# Mutating a helical minibinder against DsbG

The site considered here, on the thiol:disulfide interchange protein DsbG from Pseudomonadota, posed a problem of mixed chemistry. Nonpolar side chains from a helix and neighboring strands lay among acidic and basic ones, so a binder had to cover a greasy surface while accommodating charges of both signs. All structures and binding effects described below were inferred by computation, not observed in experiments.

Target sequence: GKADAPRVIYTFSDPNCPYCHRFWDAARPWVDAGKVQLRHILVGIISEDSPNKAAAILGAPDRSAALLENEHRFERGGIAPAKSVPADVSKTLEDHQMLMLTLGFRGTPGIVVRDGQGGIRKYKGMPQ

Starting minibinder, 81 residues: DFEEEILSVDPKKVSRKKFKRFLRELARRLRKIRSAAKKAGDEEKASYYKNAFFELLEAYLEFLETGNFEPLREFYLRYLR

Predicted complex (target, then binder):
């Protein structure tokens, strides 16, 4: 039921973003315990191949597994970037970036959660 | 009139460009209300409208994924009318 569902946290995330990776890693105990669900809204803004890594994730048969691959391999270069970014993926990444900026984030990570379940936080990067 | 536009728009004719325009205006209004609440020391009201950004995010994502405009219209009615 609703009372036993994990707390949803949206994170605007770039596959090459070190702070995004640190947040992902710090959340593992709560995600593994079923207390938190991370929902990643991908953008491709940190490095030249960021859109191509995001395309590899979004185009994968299992997007969740592809995202985990990128994070588990983060220190080893992350997921292999797609050789090209399909037009529909490029448009999706542009829409995600526009949403991120419109909500007041200047870059990744942008973390959004409710106050009643931890509040909506609008801040850039790692917490102080 | 923004209210007339968002409440009367043909759902089949809501382009991504128009939807983004609605998103920007709704976000601007939410920030204004939250800012005023924070300045007044009304922490409960500030928190209520902070949570509205989570719902705005979800309404936008639903439109991007499905083309369904109605969650954004319902958001407006709930928070900004």
């Amino acid at each position: 039921g609703k009372a036993d569902a994990p707390r949803v946290i949206y994170t605007f995330s770039d596959p090459n973003c070190p702070y995004c990776h640190r947040f992902w890693d710090a959340a593992r105990p709560w995600v593994d315990a079923g207390k938190v669900q991370l929902r990643h809204i991908l953008v491709g803004i940190i490095s030249e191949d960021s859109p191509n890594k995001a395309a590899a994730i979004l185009g994968a048969p299992d997007r969740s597994a592809a995202l985990l691959e990128n994070e588990h391999r983060f220190e080893r270069g992350g997921i292999a970037p797609a050789k090209s970014v399909p037009a529909d993926v490029s448009k999706t990444l542009e829409d995600h970036q526009m949403l991120m900026l419109t909500l007041g984030f200047r870059g990744t990570p942008g973390i959004v959660v409710r106050d009643g379940q931890g509040g909506i936080r609008k801040y850039k990067g790692m917490p102080q | 009139d923004f209210e007339e536009e968002i409440l009367s728009v043909d759902p089949k004719k809501v382009s991504r460009k128009k939807f983004k325009r609605f998103l920007r205006e709704l976000a601007r209004r939410l920030r204004k209300i939250r800012s005023a609440a924070k300045k007044a020391g009304d922490e409960e009201k500030a928190s209520y409208y902070k949570n509205a950004f989570f719902e705005l995010l979800e309404a936008y994502l639903e439109f991007l994924e499905t083309g369904n405009f109605e969650p954004l219209r319902e958001f407006y009615l709930r928070y900004l009318r």

Binder helix 2 initially lay along the target helix bearing D95, M98 and T102, while binder helix 3 reached the strand residues Y10, F12, I41 and V112. Every mutation below was in the binder, and each mutant was compared with its parent, the best design up to that point.

## 1. F53A

F53, in helix 3, only grazed target L103 and K122. Replacing it with alanine gave higher predicted affinity, and the mutant became the parent. The binder shifted, with A53 packing against target T102 and L103, and binder R24 gaining a salt bridge to target D95. Removing the ring probably let the helices settle into a better fit.

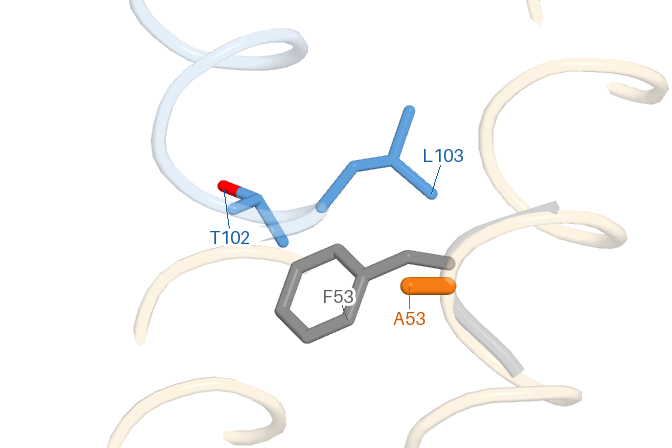
F53A near target T102 and L103, with the old binder laid onto the new pose, the old side chain gray, the new one orange and target residues blue. The close-ups each come from a single predicted structure, whose polar contacts are dashed; the description keeps to bonds found in a majority of the models.

## 2. R24I and R31S

In helix 2, R24 paired with target D95 and packed on M98, while R31 lay against target T102 and hydrogen-bonded to it. Predicted affinity was much lower, so the parent stayed. In a shifted pose, I24 kept only the M98 contact and S31 scarcely reached T102. Either lost polar interaction could have been responsible.

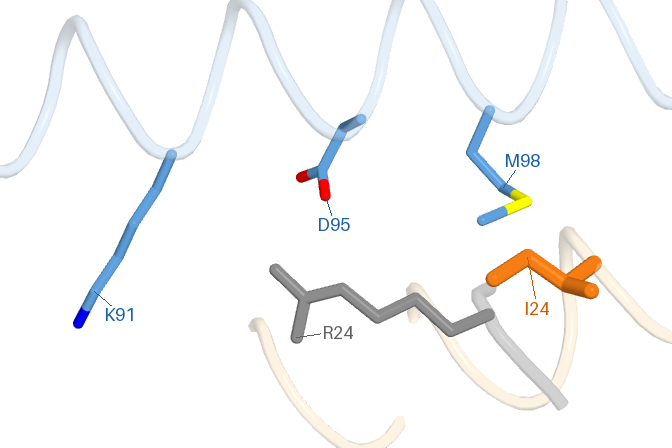
R24I with target K91, D95 and M98.

## 3. K20R and S47A

K20, in helix 2, made a hydrogen bond to target T92 and a salt bridge to D95; S47, in helix 3, had no lasting target contact. The mutant had higher predicted affinity, and both mutations were carried forward. R20 packed along target K91 and D95 and paired with both E94 and D95, while A47 made no steady contact. Arginine's broad charged group plausibly suited the adjacent acids, but this pair could not establish which mutation helped.

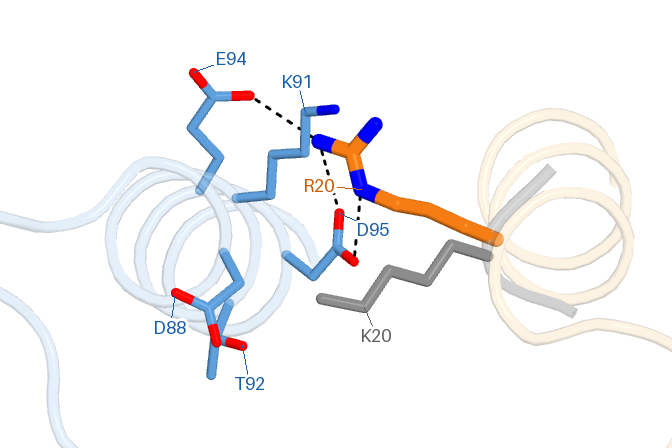
K20R with target D88, K91, T92, E94 and D95.

## 4. R31Y

R31 packed on target T102 and hydrogen-bonded to it. With tyrosine there, predicted affinity was far lower, and the mutation was dropped. Y31 found no steady partner, and binder K50 lost its packing on target K122. A long, flexible hydrogen-bond donor apparently reached T102 in a way that a rigid ring could not.

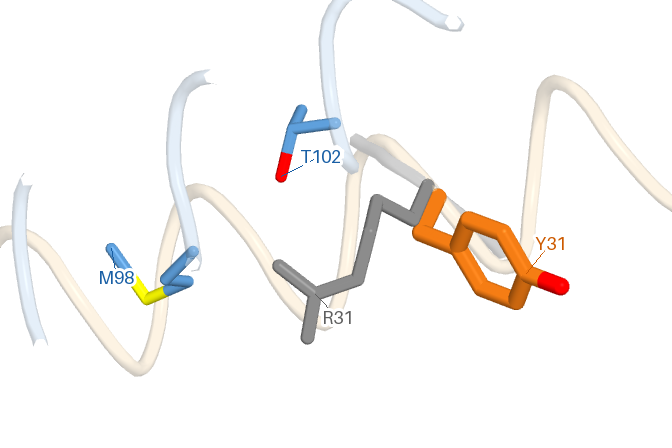
R31Y with target M98 and T102.

## 5. R20Y and L30I

R20 bridged target E94 and D95, and L30, also in helix 2, lightly touched target T102. This pair was rejected, with much lower predicted affinity. Y20 merely brushed D95, I30 had no stable contact, and the pose shifted, pulling binder L23, R24 and A27 off target M98. Losing the charge beside the acids was a likely cost, although branched isoleucine may also have disturbed the helix.

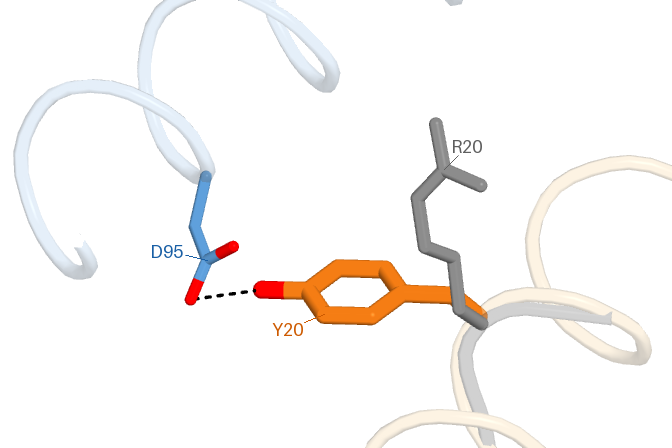
R20Y near target D95, with the old binder laid onto the new pose.

## 6. F54L and L56A

In helix 3, F54 packed against target L103, V112, I120 and K122, and L56 against target L99. Predicted affinity came out far lower, and neither mutation was kept. L54 only skimmed L103 and I120, and A56 had no steady contact. Shrinking both side chains probably left the nonpolar surface poorly covered.

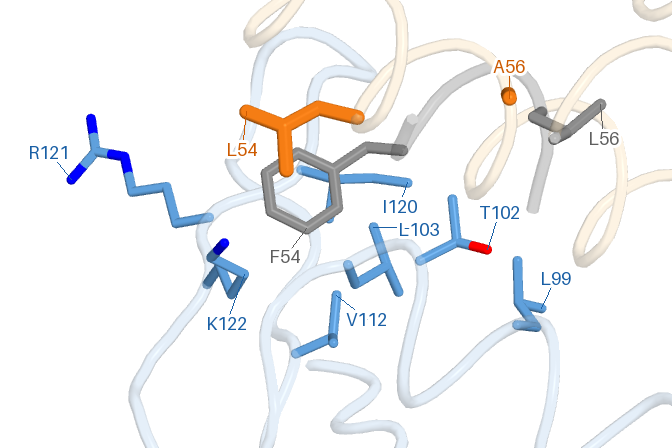
F54L and L56A with target L99, T102, L103, V112, I120, R121 and K122.

## 7. R34A and L56Y

R34, in helix 2, hydrogen-bonded to the backbone of target T102 and sat near the like charge of K122; L56 rested on target L99. The parent was retained because the mutant's predicted affinity was much lower. A34 lost contact, while Y56 still met L99. The pose shifted, breaking the hydrogen bonds from binder R31 to target T102 and binder Y60 to target H96. The larger ring may have displaced the binder, though it was not tested alone.

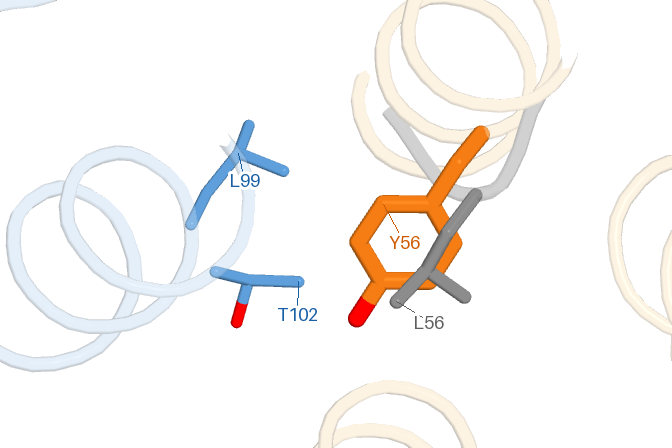
L56Y with target L99 and T102.

## 8. R24Y and E58L

R24 paired with target D95 and packed on M98; E58, in helix 3, paired with target R114 and touched I120. Together the mutations gave higher predicted affinity, making this mutant the parent. Y24 lay on target D95 and M98, hydrogen-bonding to D95 and to the backbone of both E94 and D95. L58 packed on target Y10, which binder F54 now reached too. The added packing may have outweighed the lost salt bridges, with each mutation's share unresolved.

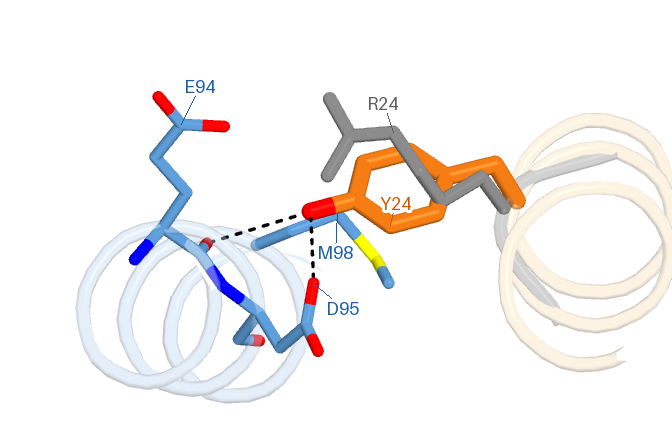
R24Y with target E94, D95 and M98.

## 9. K50E

K50, in helix 3, packed against target I120 and K122. Reversing its charge led to higher predicted affinity, and E50 was carried forward. Glutamate preserved that packing and added a salt bridge to K122, probably turning a repulsion between lysines into an attraction.

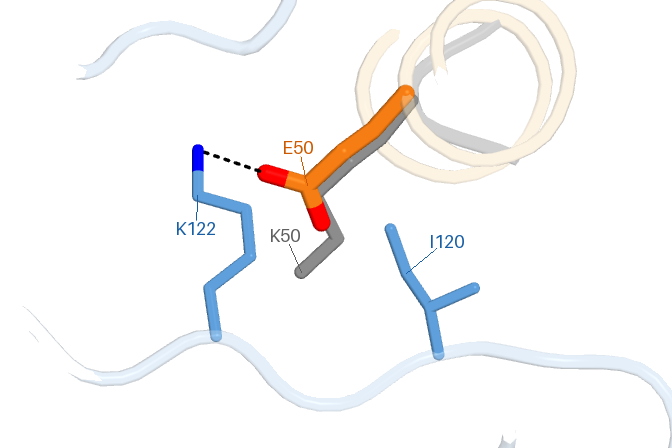
K50E with target I120 and K122.

## 10. A27D and F54Y

A27, in helix 2, touched target M98, while F54 packed on target Y10, V112, R114 and I120. Predicted affinity was lower, and the parent stood. Y54 kept the same neighbors. D27 touched M98 and hydrogen-bonded to T102, but binder R31 lost its hold on that threonine. Competition for T102, or the cost of placing polar groups against nonpolar residues, could have explained the decline.

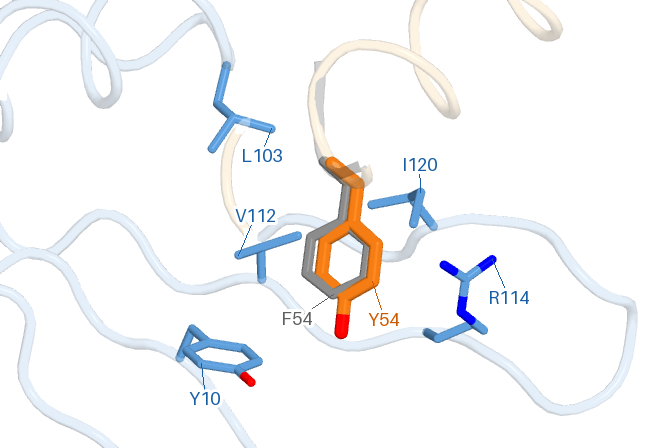
F54Y with target Y10, L103, V112, R114 and I120.

## 11. L56M

L56 packed on target L99. Methionine left predicted affinity about the same and was not adopted. M56 made the same contact, suggesting that a flexible nonpolar side chain of similar size served equally well.

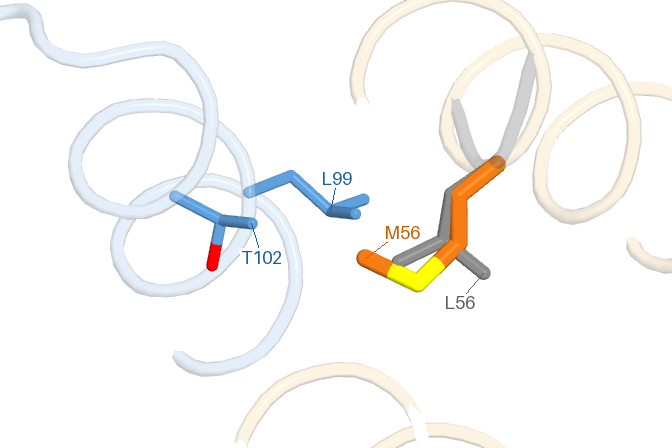
L56M with target L99 and T102.

## 12. R34Y

R34 donated a hydrogen bond to the backbone of target T102, close to positively charged K122. Predicted affinity was essentially unchanged, so arginine stayed. Y34 had no steady target contact; relief of repulsion may have offset the lost bond. This tolerance pointed toward L56Y as the problem in mutant 7, although both the replacement at 34 and the parent differed.

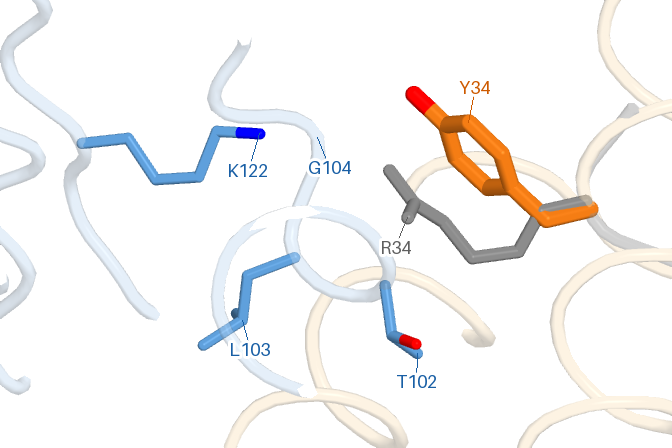
R34Y with target T102, L103, G104 and K122.

## 13. E50H

E50 packed on target I120 and K122 and formed a salt bridge with the latter. The histidine mutant showed lower predicted affinity and was discarded. H50 still touched K122 but lost the salt bridge and the I120 contact. Like mutant 9, this suggested that a negative charge suited the position.

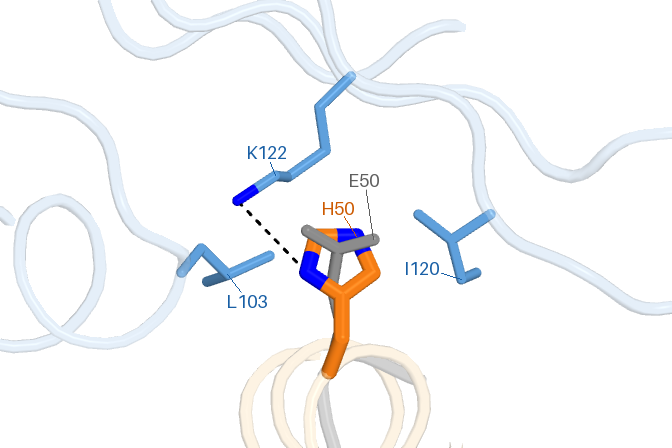
E50H with target L103, I120 and K122.

## 14. R20K

R20 lay along target K91 and paired with E94 and D95. Returning to lysine made no clear difference to predicted affinity, and the parent kept R20. K20 held on to D95 alone, so a positive charge there seemed sufficient. The contacts therefore left the gain in mutant 3 unexplained.

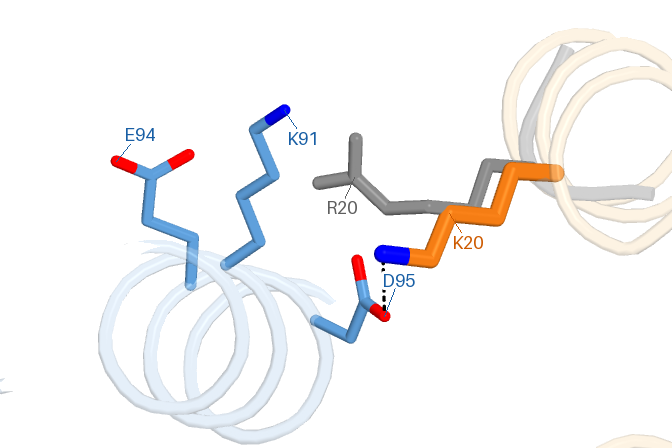
R20K with target K91, E94 and D95.

## 15. Y24R

Y24 packed on target D95 and M98 and hydrogen-bonded to E94 and D95. With arginine restored, predicted affinity was comparable, and tyrosine remained in the parent. R24 formed salt bridges to both acids and still packed on M98. Either residue apparently supplied the useful combination of packing and polar bonding, which hinted that E58L had driven the gain in mutant 8.

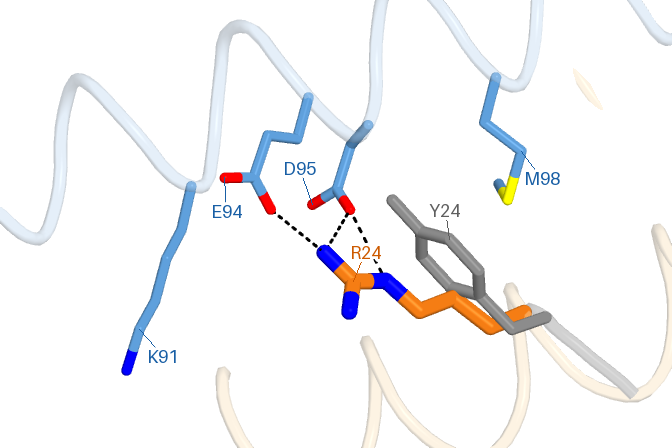
Y24R with target K91, E94, D95 and M98.

## 16. A27L and Y60F

A27 touched target M98; Y60, in helix 3, packed on target D95, H96 and L99 and hydrogen-bonded to H96. Much lower predicted affinity ruled out this pair. F60 kept the packing without the hydrogen bond. L27 reached target M98 and T102, while binder L23 left M98 and binder Y24 lost its bonds to the target backbone. Crowding at 27, the missing hydroxyl at 60, or both may have been at fault.

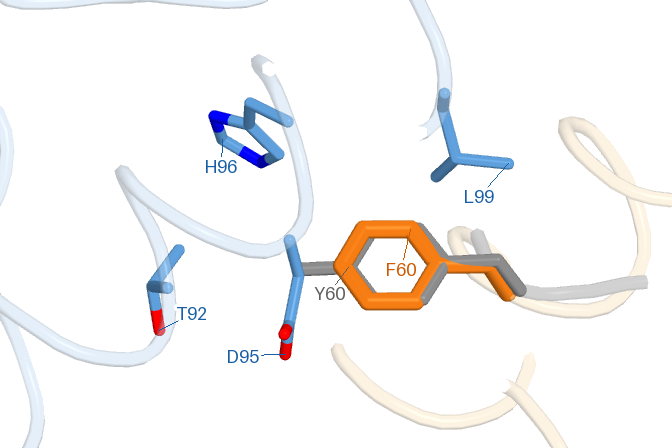
Y60F with target T92, D95, H96 and L99.

## 17. R16Y

R16, in helix 2, hydrogen-bonded to target T92 and paired with D95. Predicted affinity stayed about level, leaving the parent in place. Y16 hydrogen-bonded to D95 instead. The charge may have been dispensable because binder R20 already engaged that acid.

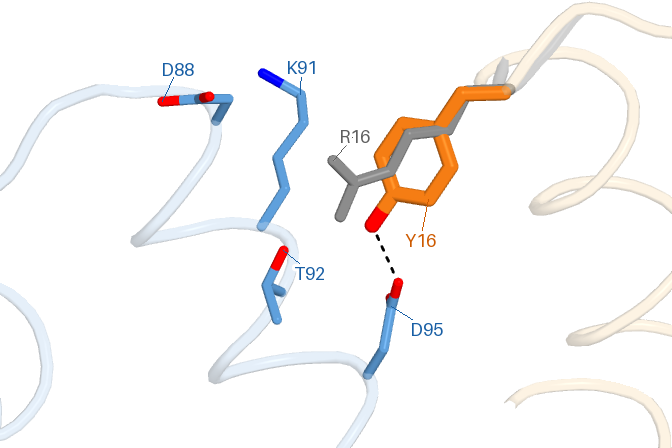
R16Y with target D88, K91, T92 and D95.

## 18. F54L

F54 packed on target Y10, V112, R114 and I120. Leucine, this time introduced alone, gave lower predicted affinity and was not kept. L54 touched target L103, V112 and I120 but lost Y10 and R114, and binder E55 lost its salt bridge to R114. The broad aromatic ring probably spanned this strand surface better.

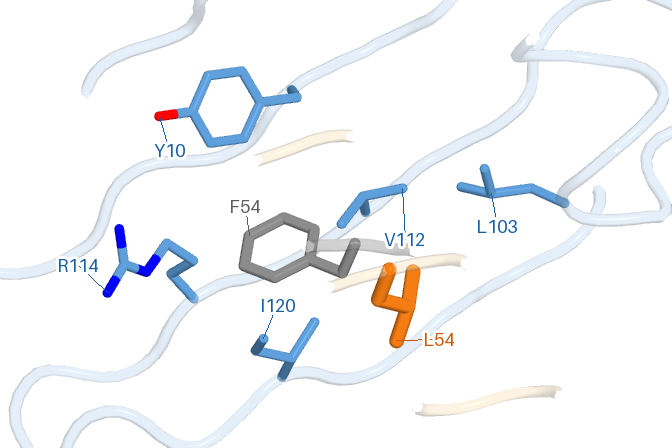
F54L with target Y10, L103, V112, R114 and I120.

## The final design

Mutant 9 was the best design overall, carrying K20R, R24Y, S47A, K50E, F53A and E58L. Its predicted affinity was much higher than that of the starting binder, and its interface was modelled with confidence.

Final sequence: DFEEEILSVDPKKVSRKKFRRFLYELARRLRKIRSAAKKAGDEEKAAYYENAAFELLLAYLEFLETGNFEPLREFYLRYLR

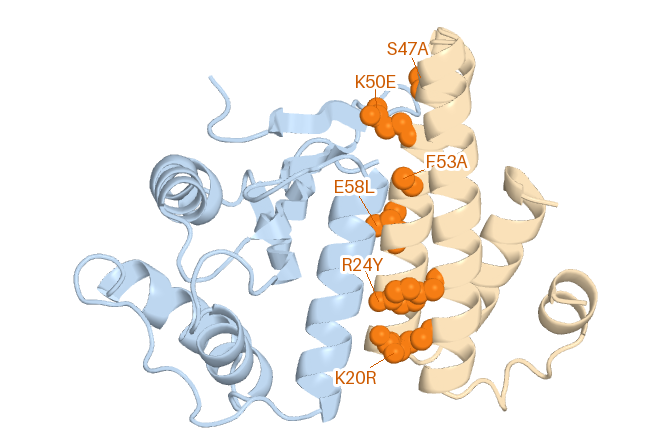
The final complex, with the target pale blue, the binder pale orange and side chains that differ from the start shown as orange spheres.

## What the target wanted from a binder

On helix 3, the predictions favored a nonpolar core: small alanine at 53 against target T102 and L103, phenylalanine at 54 over the strands, and leucine or methionine at 56 on target L99. Binder L57 covered target F12, I41 and L103, and L58 and L61 covered target Y10, although none of these was tested alone. At the edge, an acid at 50 was favored opposite target K122.

On helix 2, they favored arginine at 31 for target T102. Arginine or lysine at 20 served beside target D95, as did tyrosine or arginine at 24 beside D95 and M98. Positions 16 and 34 tolerated tyrosine.

Single mutations argued against phenylalanine at 53, leucine at 54, tyrosine at 31, and lysine or histidine at 50. With less certainty, paired mutations argued against enlarging A27, removing the charge at 20, placing alanine or tyrosine at 56, and removing the Y60 hydroxyl that bonded to target H96.